# Side-chain recognition between a minibinder and dynactin subunit 6

The target was dynactin subunit 6.

Target sequence: MGPKRSGASSASSAPLPPLSTDPTTVLSDAISFSGTYPITIGANTVLHPRCKLNSTEGPIVIGSNCIVSERTQLIAPDIDGLVLGDFVHVEVNCHIQAARIGDATSIEVGTRLGKGSCIGDNCTLSPLSVILDVDVLPAFTVVYGDNQRRMDTSATAVARNETMLAHIDCLKKLLLNKSEKYTR

Starting minibinder: MIKKLVKKILKKLPKDGKKLPLYIQAELQYLAIKTLRSMMEKPEMSEKEIIEKAAENLIIFLESYDGSKDSINENTTDEDVDKMIDSLIK

The predicted pose of the binder on its target:
Amino acid sequence: MGPKRSGASSASSAPLPPLSTDPTTVLSDAISFSGTYPITIGANTVLHPRCKLNSTEGPIVIGSNCIVSERTQLIAPDIDGLVLGDFVHVEVNCHIQAARIGDATSIEVGTRLGKGSCIGDNCTLSPLSVILDVDVLPAFTVVYGDNQRRMDTSATAVARNETMLAHIDCLKKLLLNKSEKYTR
Amino acid sequence: MIKKLVKKILKKLPKDGKKLPLYIQAELQYLAIKTLRSMMEKPEMSEKEIIEKAAENLIIFLESYDGSKDSINENTTDEDVDKMIDSLIK
Repeated sequence: MGPKRSGASSASSAPLPPLSTDPTTVLSDAISFSGTYPITIGANTVLHPRCKLNSTEGPIVIGSNCIVSERTQLIAPDIDGLVLGDFVHVEVNCHIQAARIGDATSIEVGTRLGKGSCIGDNCTLSPLSVILDVDVLPAFTVVYGDNQRRMDTSATAVARNETMLAHIDCLKKLLLNKSEKYTR
Repeated sequence: MIKKLVKKILKKLPKDGKKLPLYIQAELQYLAIKTLRSMMEKPEMSEKEIIEKAAENLIIFLESYDGSKDSINENTTDEDVDKMIDSLIK
């Protein structure tokens, strides 16, 4: 008579968000993708195991040559989404609700970025930094100590990108690429 | 000089290296180098202070790293968790 409804409640399962990657992108095992807005991950970017990407409120765009380390959470803050530029390194166990993280910025271990915060290019946020909601860090900001800020006047920005490429090349050899698991 | 300082930093870490995957070992060395470069921009810091602070950063990384085996069930959703919680409450 009617369709069989004997507990096969597929309505309780949430589909994965639309996921766009590049052939050179490395996605490790055990990454959690949730939400419905698209998630785009650029070329040569590496996601470590146990990252969580949540696009419930808006899309997530990650550029090229980035590293997102273990247990880090990327959460789109609103319908405009979360955008990471190129050469961004988000270290272990960060909680990211930013609107934007600029090119070549380093977010170090355990850092929390508040909802809608904007981080410029070439910033360095020391471990356990806390950036409040909607706060804005201009380019070349170093966050250190007890929420102190200074301008990075070193001439090492180009060298940072070269070091990042070498680091990515190493990780791509050492990590098991499970990208096909997520993009079938 | 950087190699010497990295070795000193790594010596302050727990010596149970058998449980660390190679990619984590690479991360530790990368983090040590990155931290050294950042701290060398502060000329008022002594070598001892640099080594101690860098080691603290690596320890934070290690304490944040969860080496538990991955057993994530691909079919699990938030609703499965909610049902379990509801069952435990009642």

All structures and binding effects described here were predicted by computation, and none was measured.

## Along helix 2

The substitution E27F, in the binder's second helix, ranked far worse than the starting design, which remained the parent. Binder Glu27 had rested against target His48 and Leu171 and formed a hydrogen bond with target His167. Phenylalanine put a bulky nonpolar ring in place of that hydrogen-bond acceptor. The variant could not be placed reliably on the target, so a chemical mismatch could only be inferred.

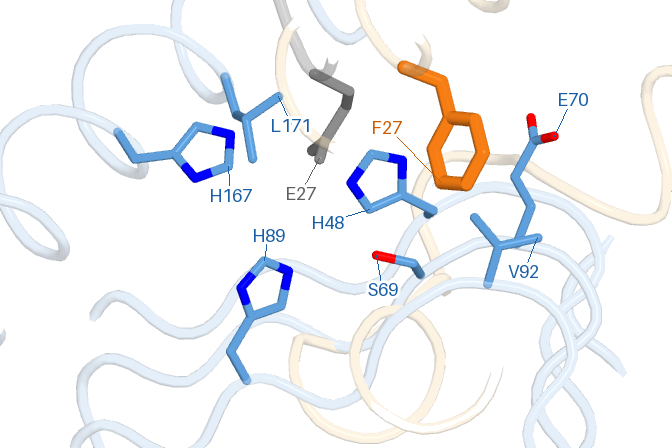
E27F is laid onto the parent's pose, with the old side chain in gray, the new one in orange and target residues, including His48, His167 and Leu171, in blue. Only one of the repeated predictions is pictured each time, with dashes for its possible hydrogen bonds; some don't hold up in repeat predictions, and the text doesn't count them.

With E27I, the modelled interface also deteriorated sharply. No dependable binding geometry emerged. Isoleucine is smaller than phenylalanine but equally unable to hydrogen-bond with target His167, which suggested that the loss of polarity mattered more than the size of the ring.

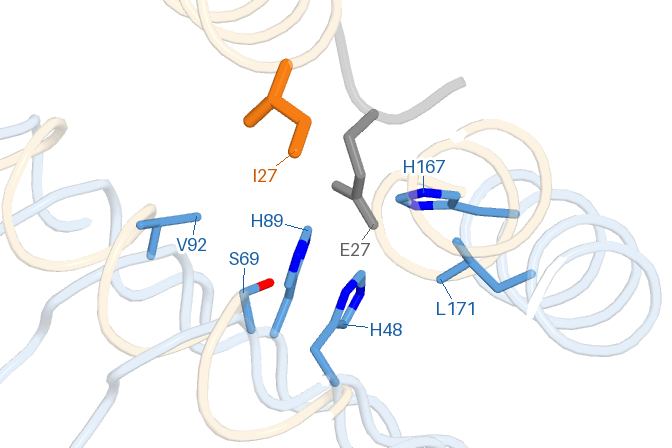
E27I is superimposed on the parent's pose among target His48, His89 and His167.

E41N, near the end of the same helix, left the ranking essentially unchanged. Binder Glu41 had formed a salt bridge with target Arg150 and a hydrogen bond with Ser154, while lying near the negative charge of target Asp152. Asparagine held no lasting contact, although binder Ser64 now touched target Val92 and Asn93. The lost attraction and the relieved repulsion may have roughly cancelled. The substitution was not kept.

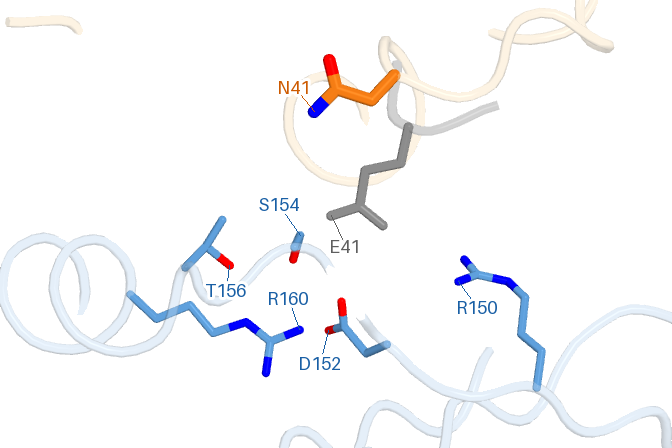
E41N is shown with target Arg150, Asp152 and Ser154.

The double variant E27L+R37L ranked far below the parent. It removed the binder side chains that had hydrogen-bonded to target His167 and Thr163, respectively, and its placement was uncertain. The two effects could not be separated, though the earlier nonpolar replacements made position 27 the likelier cause.

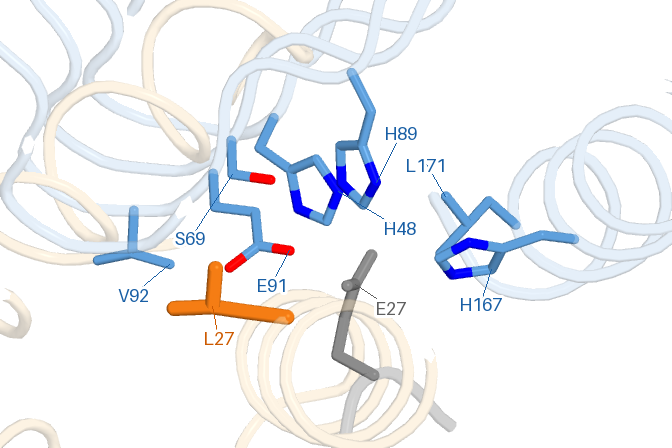
E27L is overlaid on the parent's pose near target His48, His167 and Leu171.

## Helices 2 and 3 and the loop beyond

S64A, in helix 3, improved the modelled interface, and this variant became the parent. Binder Ser64 had hydrogen-bonded to target Arg71 through its backbone, so alanine could preserve that bond while adding contact with target Asn93. The binder shifted, and the backbone of its Tyr65 gained a hydrogen bond to target Arg50. The hydroxyl was apparently dispensable, and alanine's stronger preference for helices may have helped.

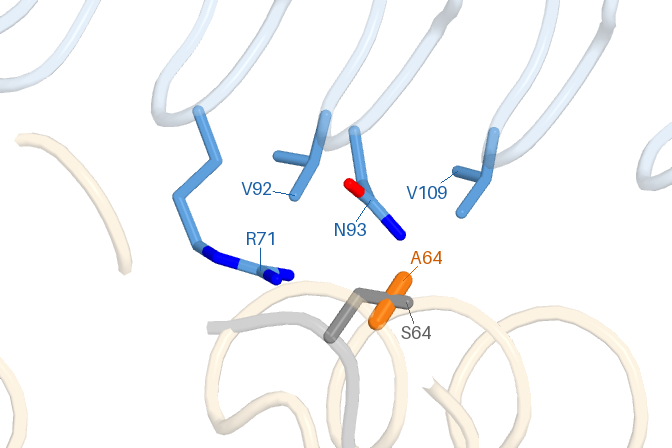
S64A is shown beside target Arg71, Val92, Asn93 and Val109.

E41A ranked about level with the new parent and was set aside. By now binder Glu41 only grazed target Ser154, and alanine made no persistent contact. Binder Glu27 also lost its packing against target Leu171, at no evident cost. As with asparagine, the result suggested that position 41 contributed little.

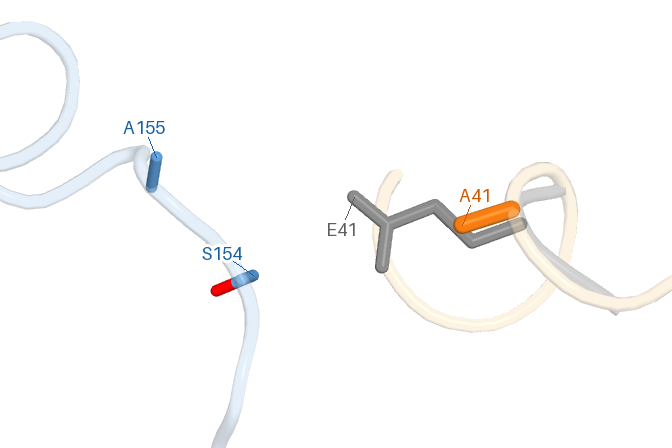
E41A is shown with target Ser154 and Ala155.

L22D, early in helix 2, made no appreciable difference and was not retained. Aspartate lay against target Leu174, as leucine had. Burying a charge is usually costly, so this tolerance pointed to a partly exposed contact.

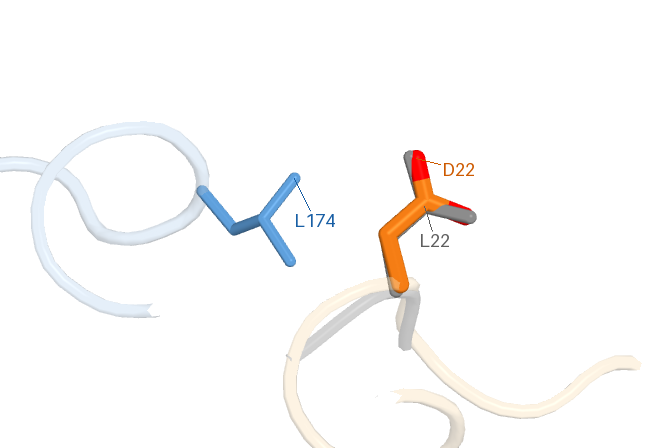
L22D is drawn next to target Leu174.

E27V caused a large deterioration in the modelled interface. In this parent, binder Glu27 hydrogen-bonded to target His48, Ser69, His89 and His167 and also touched Leu171. The valine variant had no trustworthy placement. Its short hydrocarbon side chain presumably could not satisfy this histidine-rich site, in keeping with the other nonpolar replacements.

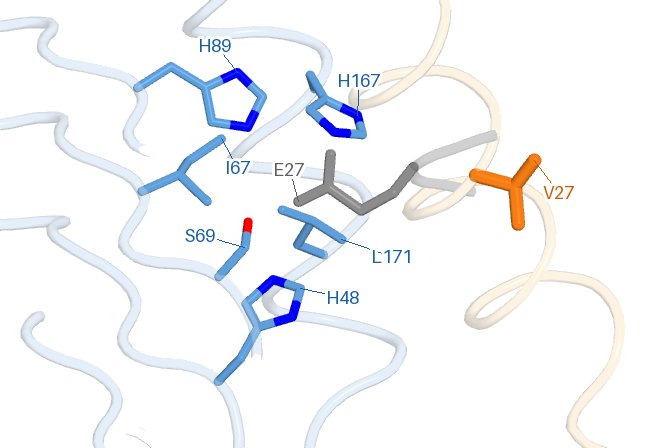
E27V is laid onto the parent's pose among target His48, Ser69, His89 and His167.

E74W, in the binder loop after helix 3, ranked much like the parent and was dropped. Neither side chain engaged the target consistently. Elsewhere, binder Leu88 met target His167 and binder Glu27 parted from target Leu171, with no net benefit.

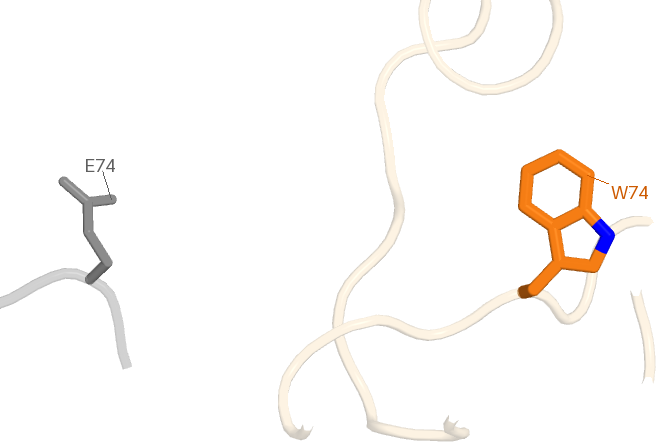
E74W is shown with the parent binder laid onto the new pose and no target residue near enough to draw.

The modelled interface held steady with R37S, and the parent stayed in place. Binder Arg37 had reached from helix 2 to hydrogen-bond with target Thr163, whereas the much shorter serine found no regular partner. That bond therefore seemed to add little, as is common where water can substitute.

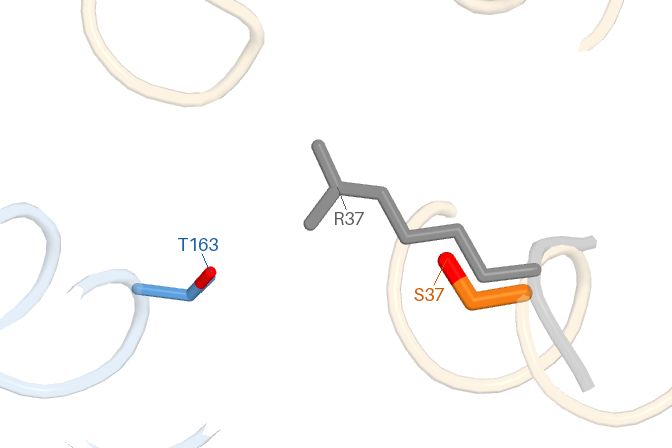
R37S is shown with target Thr163.

L22F ranked neither better nor worse and was not carried forward. Phenylalanine maintained the contact with target Leu174. Binder Leu88 reached target His167, and binder Lys42 no longer sat near the like-charged target Arg150. With aliphatic, acidic and aromatic residues faring alike, position 22 appeared undemanding.

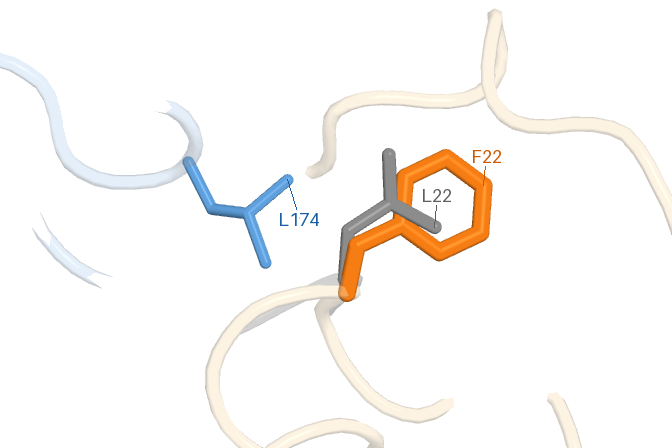
L22F is drawn beside target Leu174.

R37L+N57W ranked far worse than the parent. Binder Arg37 had bonded to target Thr163, and binder Asn57, in helix 3, had lain against target Pro127. The variant gave no reliable complex from which to read new contacts. Because serine had been tolerated at position 37, crowding by tryptophan was a plausible cause. However, Leu37 was never examined alone and could have contributed.

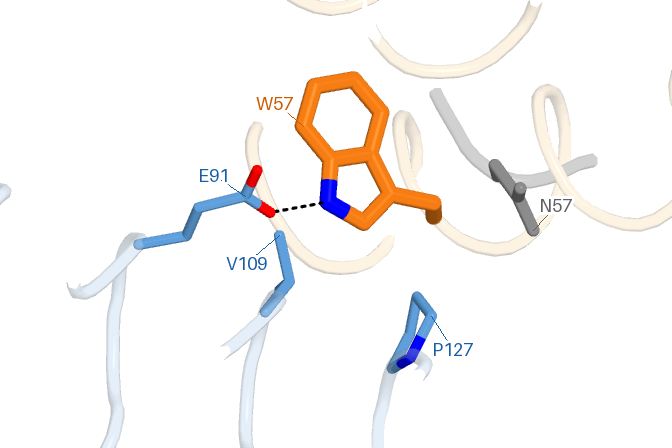
N57W is shown with target Glu91, Val109 and Pro127.

## The middle of helix 2

With Y30A+L31K, the modelled interface improved, and both substitutions passed into the parent. Binder Tyr30 had contacted target His89, Thr163 and His167, of which alanine retained only His167. Binder Leu31 had merely brushed target Glu91, whereas lysine formed salt bridges with both Glu91 and Glu108.

The binder also moved. Its Ala64 met target Val109, while its Glu27 left target His48, lost the hydrogen bond to His167 and settled against His89, close to the negative charge of Glu91. Pairing lysine with the target's acidic patch was an attractive explanation for the gain, but removing the tyrosine ring may have allowed the shift, and neither substitution was tested separately.

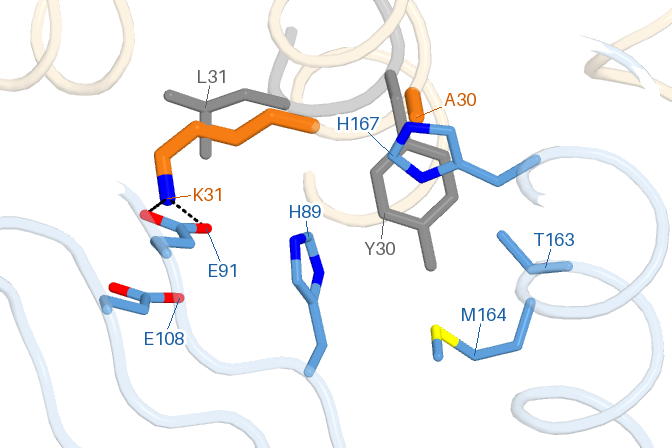
Y30A+L31K is shown with target His89, Glu91, Glu108, Thr163 and His167.

A26I ranked worse than this parent and was discarded. Binder Ala26 had lightly touched target His167, Cys170, Leu171 and Leu174, and isoleucine pressed against Leu174 in an altered pose. Binder Glu27 exchanged its hydrogen bond to target Ser69 for one to His167, and binder Lys31 and Lys34 gained contacts with target Glu91 and His89, respectively. Against this, binder Leu22 lost target Leu174 and binder Tyr23 lost target Pro49. The branched side chain may have been too large for the gap between the binder and target helices.

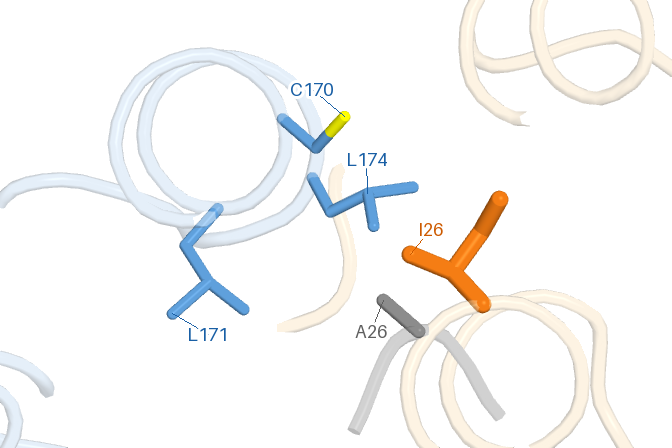
A26I is shown facing target Cys170, Leu171 and Leu174.

## The loop before helix 2 and the end of helix 3

G17W, in the binder loop before helix 2, ranked better and became the parent. Neither glycine nor tryptophan made a sustained contact with the target. Elsewhere, binder Glu41 gained a hydrogen bond to the backbone of target Ala155, and binder Asp70 approached the like-charged target Glu70. These contacts did not clearly explain the improvement.

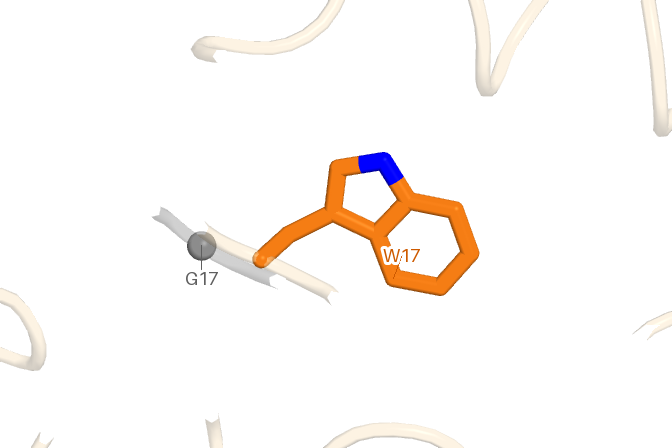
G17W is shown with no target residue close enough to be drawn.

The modelled interface deteriorated with Y65A, at the end of helix 3, so tyrosine was retained. Binder Tyr65 had hydrogen-bonded to target Glu70, packed against Glu70 and Val92, and made a backbone hydrogen bond to Arg71. Alanine only skimmed target Arg71 and Val92. The salt bridge from binder Asp70 to target Arg50 also disappeared, as did the contact of binder Leu88 with target His167. Gains elsewhere, including binder Ile60 against target Leu128, apparently could not replace a side chain that offered both a broad surface and a hydroxyl.

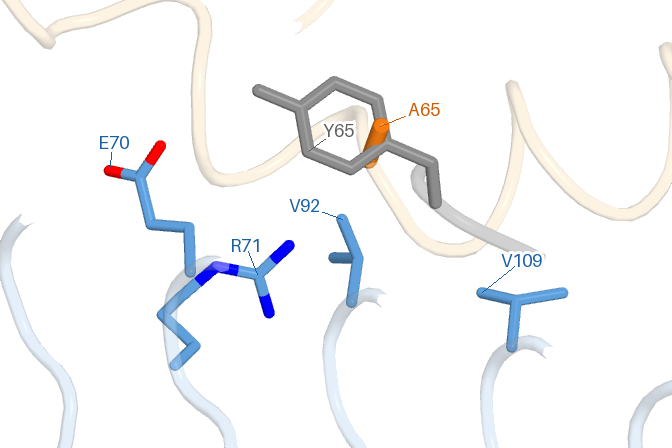
Y65A is shown with target Glu70, Arg71, Val92 and Val109.

## The interface as a whole

The best design of the series carried G17W+Y30A+L31K+S64A. It ranked far better than the starting design, and its interface was predicted with confidence.

Final minibinder: MIKKLVKKILKKLPKDWKKLPLYIQAELQAKAIKTLRSMMEKPEMSEKEIIEKAAENLIIFLEAYDGSKDSINENTTDEDVDKMIDSLIK

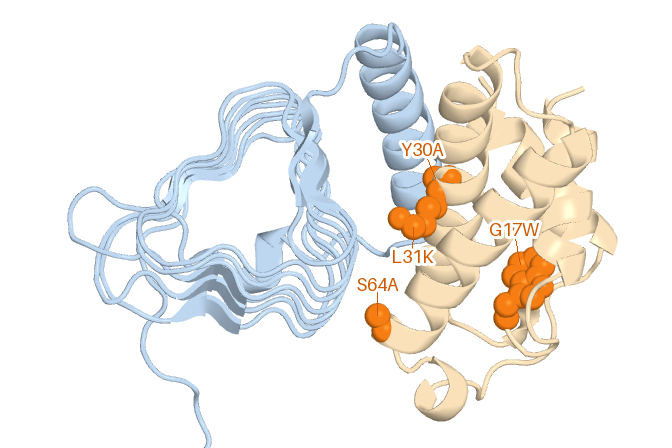
The final complex is shown with the target in pale blue, the binder in pale orange and the side chains that differ from the start as orange spheres.

The predictions favored a binder whose second helix brought polar and charged groups to the target's histidines and acids. Glutamate at binder position 27, finally hydrogen-bonded to target Ser69 and lying against His89 and His167, was strongly preferred to every nonpolar replacement, although other polar residues were not tried. Lysine at 31, opposite target Glu91 and Glu108, was favored in combination with alanine at 30, and alanine suited position 26 better than isoleucine.

On helix 3, the models preferred a small alanine at 64, against target Val109 and Leu128, and tyrosine at 65, against target Glu70 and Val92. Binder Tyr23, Lys34, Ile60 and Phe61 also lined the interface but were never varied. Tryptophan at 17 was favored for no evident reason, while positions 22, 37, 41 and 74 tolerated the single substitutions tried.

The changes to avoid, by these predictions, were nonpolar residues at 27, added bulk at 26, truncation of binder Tyr65, and leucine at 37 combined with tryptophan at 57.